Target: DNA-directed RNA polymerase subunit G from Fervidicoccus.

Target sequence: MTMTSLKFENLEISKISPSIIPSVFESIARSPAGLEVTFEFHAKMQLSYKEGEKLSLSISSQRLEPSGPSSLCGKATLYSIKQKEGKLIYLFSAGGLILRLSSPSQLEGLEVSTDYYFCIDMV

Starting nanobody, numbered sequentially rather than by an antibody scheme: QVQLQESGGGLVQAGGSLRLSCAVSGITFSGLILYWYRQAPGKQRELVAIISQYDFYSYADSAKGRFTISRDNTKNTVYLQMDNLKPEDTAVYYCNADRDSGSYWGQGTQVTVSS

Backbone model:
């Protein structure tokens, strides 16, 4: 059994826009290290995300507790890892919504067809 | 008719735990966004926790680290596990269900935390 615990800091929201799914928004956030996180969330989750705000993302094999305000937590399945233009693209499905990580390097401890817990918190 | 029935409230000493349940009937449960709110005497009703139809969840600051929201689509029930209870958690707790065209409320369950 593999225990996984990853944390990504200083993700700045660069864009929030409506998704093709009604009442769902898509957020894109980037770290200075080149990690890009794209995630969808329902408009009625009462979150205060806006462009320029900083987020952290935690991914774990164990259920997580939020560590900051306007938290968004859930469970996601990593269903694919793809390589494109020198980056590794980690594709998670969270109840049919997207969580996607574009990383310049391999992220340790993530396995395809495996469920993970995540929390996104404002800093 | 849409019905939300809370249960699991009661009197508990500080540091104790309670598990609230809200059974939902008369509407398709799996598409609902589910909320727990609470209202203490003399105070405005406040959000405690949210769980979406996608099983994403979020908490108000006062609940973080102590409360856990969950749902069971096979039992049409949403839960609030409350641990390390404090006297300031004393309130009537309401479950609330939201869909595109309507918002539905239970009648509430009293939680009283004694010191």
């Amino acid at each position: 059994m593999t225990m996984t615990s990853l944390k990504f800091e200083n993700l700045e929201i660069s864009k929030i826009s409506p998704s093709i799914i009604p009442s769902v928004f898509e957020s894109i956030a980037r770290s200075p290290a080149g990690l890009e996180v794209t995630f969808e969330f329902h408009a009625k989750m009462q979150l205060s995300y806006k462009e320029g705000e900083k987020l952290s993302l935690s991914i774990s094999s164990q259920r997580l507790e939020p560590s900051g305000p306007s938290s968004l937590c859930g469970k996601a399945t990593l269903y694919s890892i793809k390589q494109k233009e020198g980056k590794l693209i980690y594709l998670f499905s969270a109840g049919g919504l997207i969580l996607r990580l574009s990383s310049p390097s391999q992220l340790e401890g993530l396995e395809v067809s495996t469920d993970y817990y995540f929390c996104i918190d404002m800093v | 008719q849409v019905q939300l029935q809370e249960s699991g409230g009661g009197l508990v000493q500080a540091g104790g735990s309670l598990r609230l349940s809200c059974a939902v009937s008369g509407i398709t449960f799996s598409g609902l966004i589910l909320y727990w709110y609470r209202q203490a005497p003399g105070k405005q009703r406040e959000l405690v926790a949210i769980i979406s139809q996608y099983d994403f969840y979020s908490y108000a600051d006062s609940a973080k680290g102590r409360f856990t929201i969950s749902r069971d689509n096979t039992k049409n029930t949403v839960y609030l596990q409350m641990d390390n209870l404090k006297p300031e958690d004393t309130a009537v707790y309401y479950c609330n269900a939201d869909r595109d065209s309507g918002s539905y409320w239970g009648q509430g369950t009293q939680v009283t935390v004694s010191s």

All structures and binding outcomes here come from a computational model's assessment of the interface, not from measurement.

## Design 1

What does Tyr54Phe + Asp55Gly + Asp98Asn do? In the nanobody's CDR2 loop, Tyr54 rests on target Leu97 and Asp55 grazes target Cys73 and Gly74. In CDR3, Asp98 forms a salt bridge with target Lys44.

Prediction: This design binds more weakly than the start, which remains the working design. Phe54 and Gly55 keep the old contacts, but neutral Asn98 loses the salt bridge, a plausible cause of the drop.

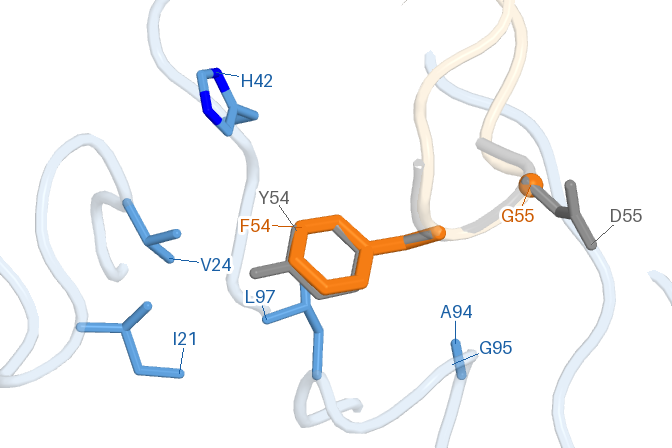
Tyr54Phe and Asp55Gly near target Ala94, Gly95 and Leu97, with old side chains gray, new ones orange and target residues blue. These views use one predicted model apiece and draw its polar contacts as dashes; some don't hold up in repeat predictions, and the text doesn't count them.

## Design 2

How does Ile33Val + Ser52Thr + Gln53Pro + Tyr57Trp fare? Ile33, in CDR1, contacts target His42 and Lys44. In CDR2, Ser52 and Gln53 skim target Met45 and His42, respectively. Tyr57 lies against target Arg63, Cys73 and Gly74, sharing a backbone hydrogen bond with Cys73.

Prediction: It binds far more weakly and is set aside. No reliable bound structure emerges to show which substitution is responsible.

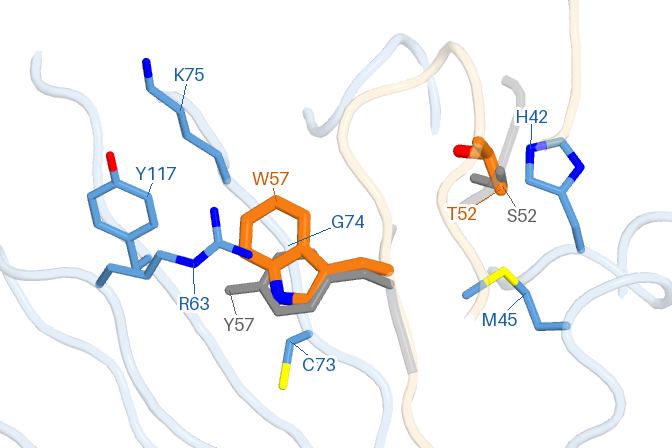
Tyr57Trp and Ser52Thr with target Met45, Arg63 and Cys73.

## Design 3

What follows from Tyr54Leu + Tyr57Ile + Arg99Thr? The tyrosines cover target Leu97 and the Cys73 strand, while CDR3's Arg99 brushes target Lys44.

Prediction: The nanobody binds much more weakly, and its placement is uncertain. Losing both broad rings may leave CDR2 too little surface for packing.

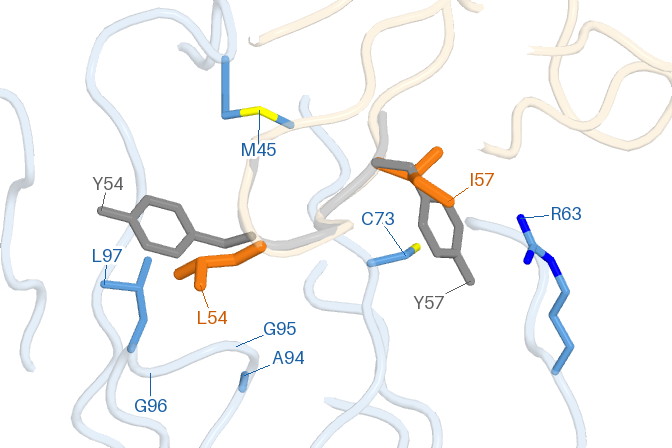
Tyr54Leu and Tyr57Ile overlaid on the working design's pose, near target Arg63, Cys73 and Leu97.

## Design 4

What about Tyr35Val + Ile50Val + Ser52Leu + Tyr57Asn? CDR1's Tyr35 hydrogen-bonds to the backbone of target Lys44. CDR2's Ile50 contacts target Met45 and Gln46, with Ser52 nearby and Tyr57 over target Cys73.

Prediction: This combination binds far more weakly, with no dependable pose. Shrinking several interface side chains may leave gaps.

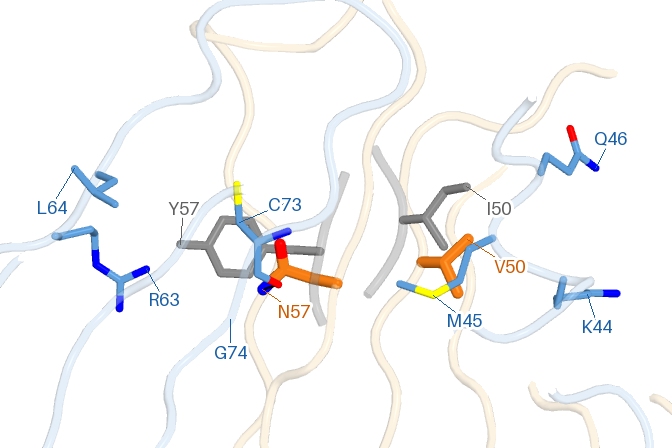
Tyr57Asn and Ile50Val beside target Met45, Gln46 and Cys73.

## Design 5

How does Ile33Val + Tyr57Val + Ser58Arg + Tyr59Arg compare? Ile33 meets target His42, and Tyr57 target Cys73. Further along CDR2, Ser58 hydrogen-bonds to the backbone of target Ser71, and Tyr59 leans on target Pro66.

Prediction: It binds much more weakly than the working design. The complex is too uncertain to interpret, though lost aromatic packing could contribute.

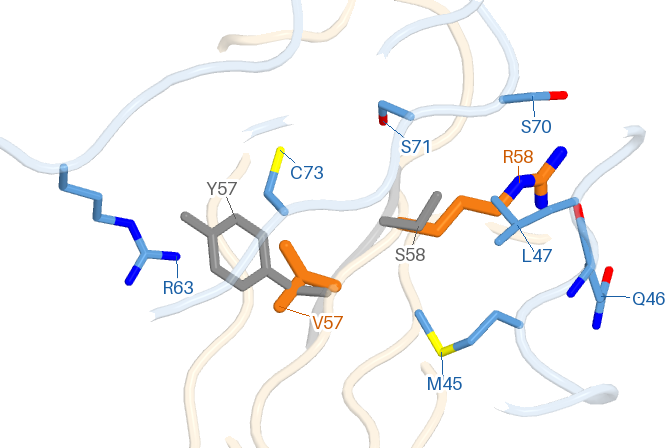
Ser58Arg and Tyr57Val superimposed on the working design's pose, near target Met45, Ser71 and Cys73.

## Design 6

What does Ser52Arg do alone? The small serine only just reaches target Met45.

Prediction: With this single substitution, the nanobody binds far more weakly and cannot be placed reliably. A lightly contacting position may still lack room for a long, charged side chain.

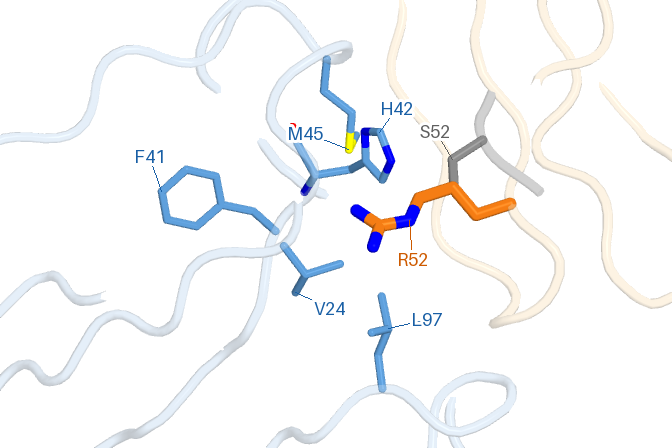
Ser52Arg among target Phe41, His42 and Met45.

## Design 7

What happens with Tyr35Met + Tyr54Gly + Phe56Tyr + Tyr57Ser? CDR2's Phe56 sits on a hydrophobic patch of target Leu72, Ala94, Leu97 and Phe118. The tyrosines engage target Lys44, Leu97 and Cys73, respectively.

Prediction: The design binds far more weakly, without a trustworthy pose. Removing the tyrosines and bringing a hydroxyl to a nonpolar patch could both be costly.

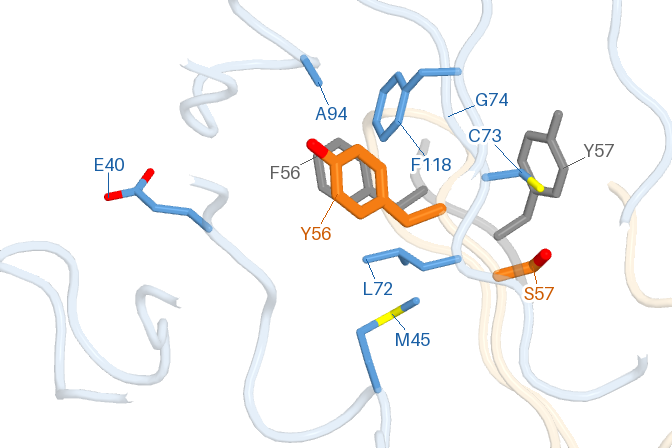
Phe56Tyr and Tyr57Ser with target Leu72, Cys73 and Phe118.

## Design 8

Does Asp55Ser change anything? Asp55 makes only glancing contact with target Cys73 and Gly74.

Prediction: It binds about as tightly, so the working design stands. Ser55 is similarly peripheral, suggesting that the charge matters little. Nanobody Tyr59 gains a hydrogen bond to target Arg63 without evident benefit.

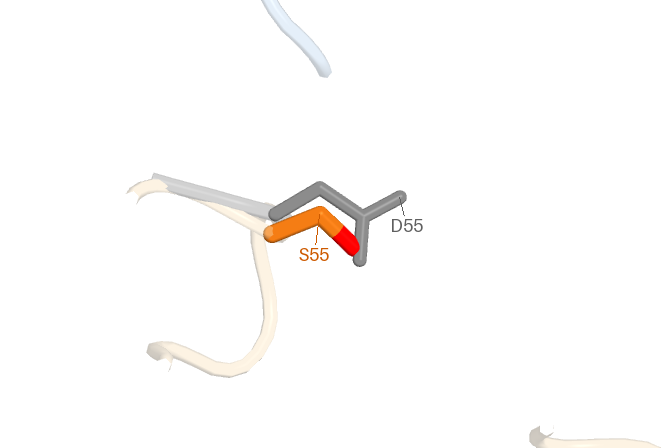
Asp55Ser, with no target residue near enough to show.

## Design 9

What is the effect of Asp55Asn + Ser58Gly + Asp98His? Asp55 skims the target, Ser58 bonds to target Ser71, and Asp98 pairs with target Lys44.

Prediction: The variant binds much more weakly, and its contacts cannot be assigned. Losing Asp98's charge and Ser58's hydroxyl is a possible explanation.

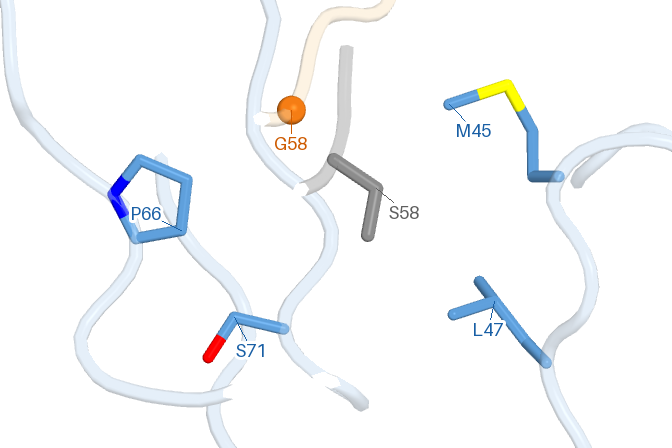
Ser58Gly near target Leu47, Pro66 and Ser71.

## Design 10

Where does Tyr35Phe + Ser52Gly + Tyr54Phe + Asp55Phe lead? Tyr35 bonds to target Lys44 and Tyr54 contacts target Leu97, while Ser52 and Asp55 touch the target lightly.

Prediction: It binds far more weakly, leaving the start as the working design. Phe35 lacks a hydrogen-bonding hydroxyl, but without a credible pose the cause stays open.

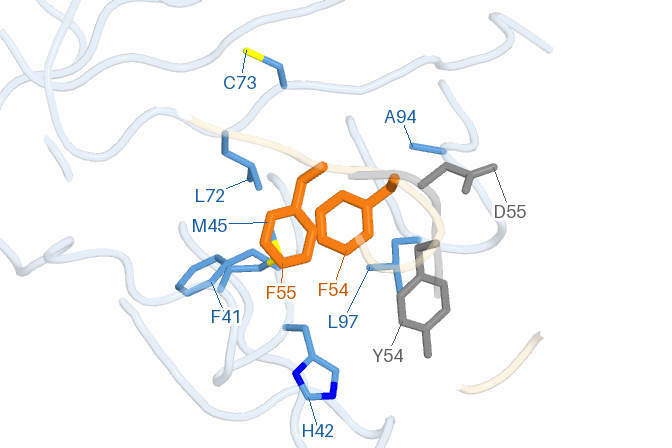
Tyr54Phe and Asp55Phe laid over the working design's pose, beside target Cys73, Ala94 and Leu97.

## Design 11

How does Thr28Ile + Leu32Ala + Ile33Phe + Phe56Met fare? Thr28 and Leu32, in CDR1, have no consistent target partner. Ile33 contacts target His42 and Lys44, and Phe56 covers the hydrophobic patch.

Prediction: This variant binds more tightly and becomes the working design. Phe33 keeps the old contacts and adds target Met45. Flexible, nonpolar Met56 retains target Leu72, Leu97 and Phe118 but not Ala94, and framework Lys64 settles against target Gly68. The larger ring at 33 may fill the interface better, though no substitution is tested alone.

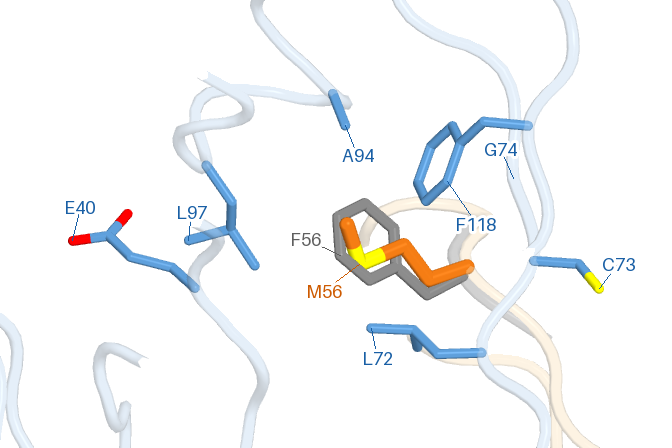
Phe56Met with target Leu72, Ala94, Leu97 and Phe118.

## Design 12

What does Ser58His do? The serine hydrogen-bonds to the backbone of target Ser71.

Prediction: The nanobody binds about as tightly as the working design, and Ser58 stays. His58 preserves the bond and reaches target Leu47 and Ser70, while Met56 picks up target Ala94. There seems to be room here, but added contact need not bring a gain.

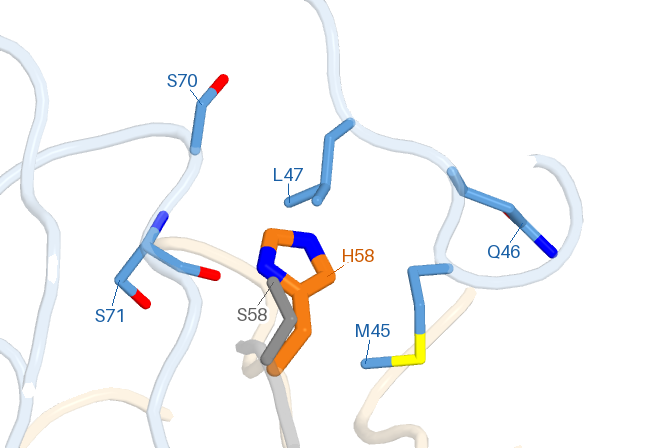
Ser58His beside target Leu47, Ser70 and Ser71.

## Design 13

How does Ser52Asp compare? Ser52 makes slight contact with target Met45.

Prediction: It binds more weakly and is dropped. Asp52 presses against Met45, while nanobody Asp98 loses its packing against target Lys44. Placing a carboxylate beside nonpolar methionine probably carries a cost in shedding water.

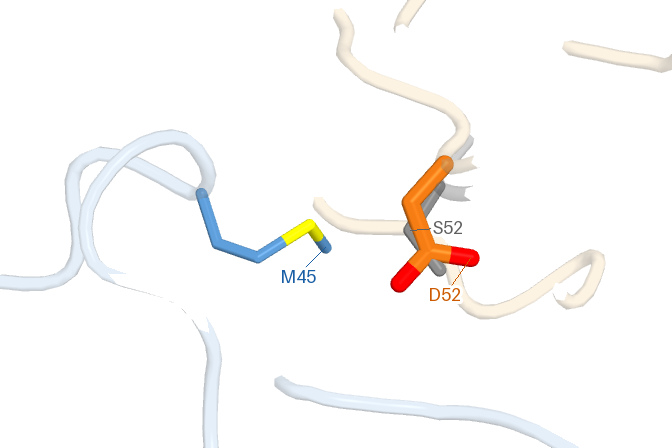
Ser52Asp next to target Met45.

## Design 14

What happens with Tyr57Trp alone? Tyr57 lies across target Arg63, Cys73 and Gly74, bonded backbone to backbone with Cys73.

Prediction: The result binds far more tightly and is the new working design. Trp57 keeps those interactions and extends to target Lys75 and Tyr117, probably because its larger ring system spans more of the strand surface. Asp55 gains a backbone hydrogen bond with target Lys75, Met56 reaches target Ala94, and Ser58 switches its bond from target Ser71 to Met45.

Design 2 also contains Trp57, so its poor result likely reflects the accompanying substitutions or the earlier background.

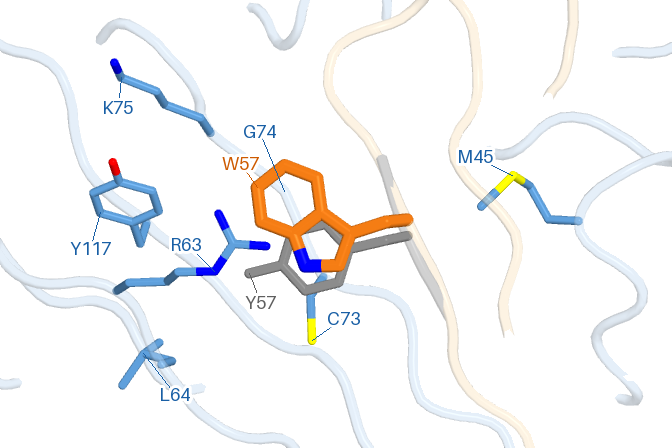
Tyr57Trp with target Arg63, Cys73, Lys75 and Tyr117.

## Design 15

What follows from Phe33Glu + Tyr54His + Asp100Tyr? Phe33 contacts target His42, Lys44 and Met45, Tyr54 meets target Leu97, and CDR3's Asp100 grazes target Lys44.

Prediction: This design binds much more weakly and is not kept. Glu33 retains only target His42, and Tyr100 finds no lasting partner. His54 keeps target Leu97, adding His42 and a hydrogen bond to the Gly95 backbone. Ser58 returns to target Ser71, and framework Asp61 leaves target Pro69. Lost nonpolar packing at 33 may outweigh the additions.

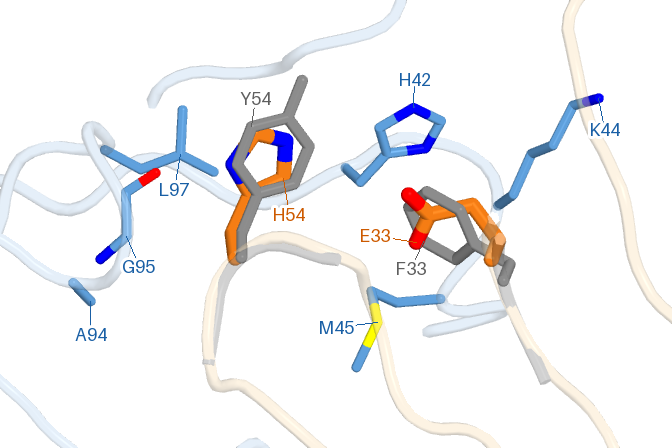
Tyr54His and Phe33Glu near target His42, Met45, Gly95 and Leu97.

## Design 16

What about Tyr54Asp + Ser58Asp + Asp100Gly? Tyr54 rests on target Leu97, Ser58 bonds to the backbone of target Met45, and Asp100 brushes target Lys44.

Prediction: It binds far more weakly, with no reliable pose. The new carboxylates may be poorly suited to nonpolar side chains and backbone carbonyls nearby.

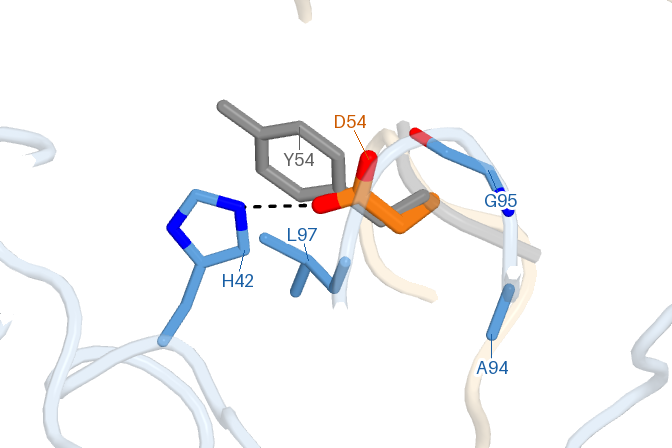
Tyr54Asp with target His42, Gly95 and Leu97.

## Design 17

What does Asp55Ser do in this background? Asp55 now shares a backbone hydrogen bond with target Lys75.

Prediction: The variant binds about as tightly, and the working design is unchanged. Ser55 keeps the bond, as expected for an interaction that uses no side-chain atoms.

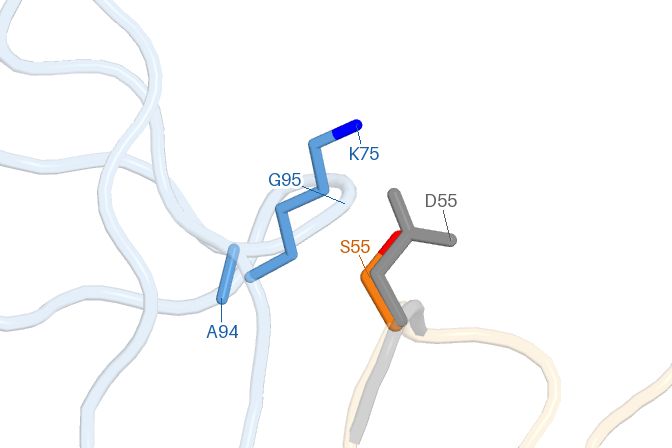
Asp55Ser near target Lys75, Ala94 and Gly95.

## Design 18

How does Gln53Pro + Asp55Ser + Ser58Arg fare? Gln53 now has no persistent target contact, while Asp55 and Ser58 bond to the target backbone at Lys75 and Met45, respectively.

Prediction: It binds more tightly, and all three substitutions are kept. Arg58 hydrogen-bonds to the backbone of target Met45 and Gln46 and lies along Met45 and Leu47. Ser55 holds its bond, Pro53 has no regular partner, and Tyr35 regains its bond to target Lys44. Arginine's reach and hydrogen-bond donors may explain the gain, although proline could also help by stiffening CDR2.

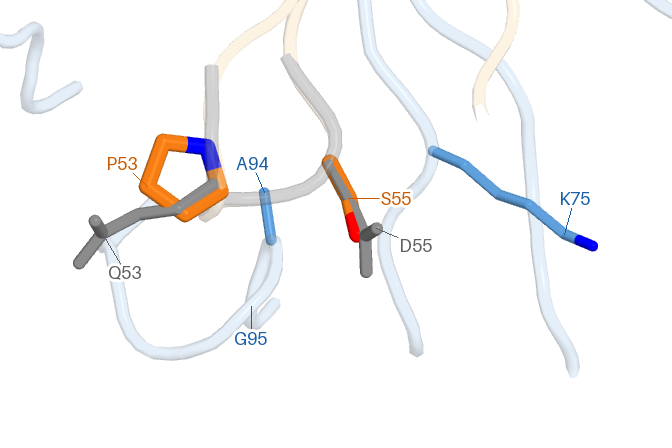
Asp55Ser and Gln53Pro with target Lys75, Ala94 and Gly95.

## What does this target want from a binder?

Design 18 is the best overall and is predicted to bind far more tightly than the start, with a confidently modelled interface. It carries Thr28Ile + Leu32Ala + Ile33Phe + Gln53Pro + Asp55Ser + Phe56Met + Tyr57Trp + Ser58Arg.

Final sequence: QVQLQESGGGLVQAGGSLRLSCAVSGIIFSGAFLYWYRQAPGKQRELVAIISPYSMWRYADSAKGRFTISRDNTKNTVYLQMDNLKPEDTAVYYCNADRDSGSYWGQGTQVTVSS

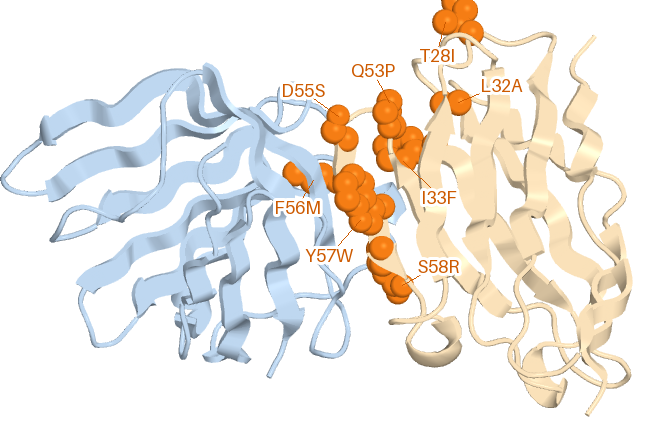
The final complex, with the target pale blue, the nanobody pale orange and side chains that differ from the start as orange spheres.

The predictions favor an interface centered on CDR2, whose backbone bonds to target Cys73 and Lys75. The clearest preference is tryptophan at nanobody position 57, the only gain traced to a single substitution. Beside it, the best designs have nonpolar Met56 on the target's Leu72, Ala94, Leu97 and Phe118 patch, with Tyr54 on target Leu97 and Tyr59 on target Pro66. Position 55 accepts aspartate or serine.

Around target residues 42 to 47, the favored nanobody supplies packing from Phe33 and Ile50, hydrogen bonds from Tyr35, framework Tyr37 and Arg58, and a salt bridge from Asp98. These preferences are less certain, resting on modelled contacts and combined substitutions.

The predictions argue against arginine or aspartate at nanobody position 52. They also disfavor combinations that shrink residue 57, remove the negative charge at 98, or put acidic side chains at 33, 54 or 58. A substitution from an unfavorable combination can still deserve another test, as Pro53, Trp57 and Arg58 all first appear in designs predicted to bind far more weakly.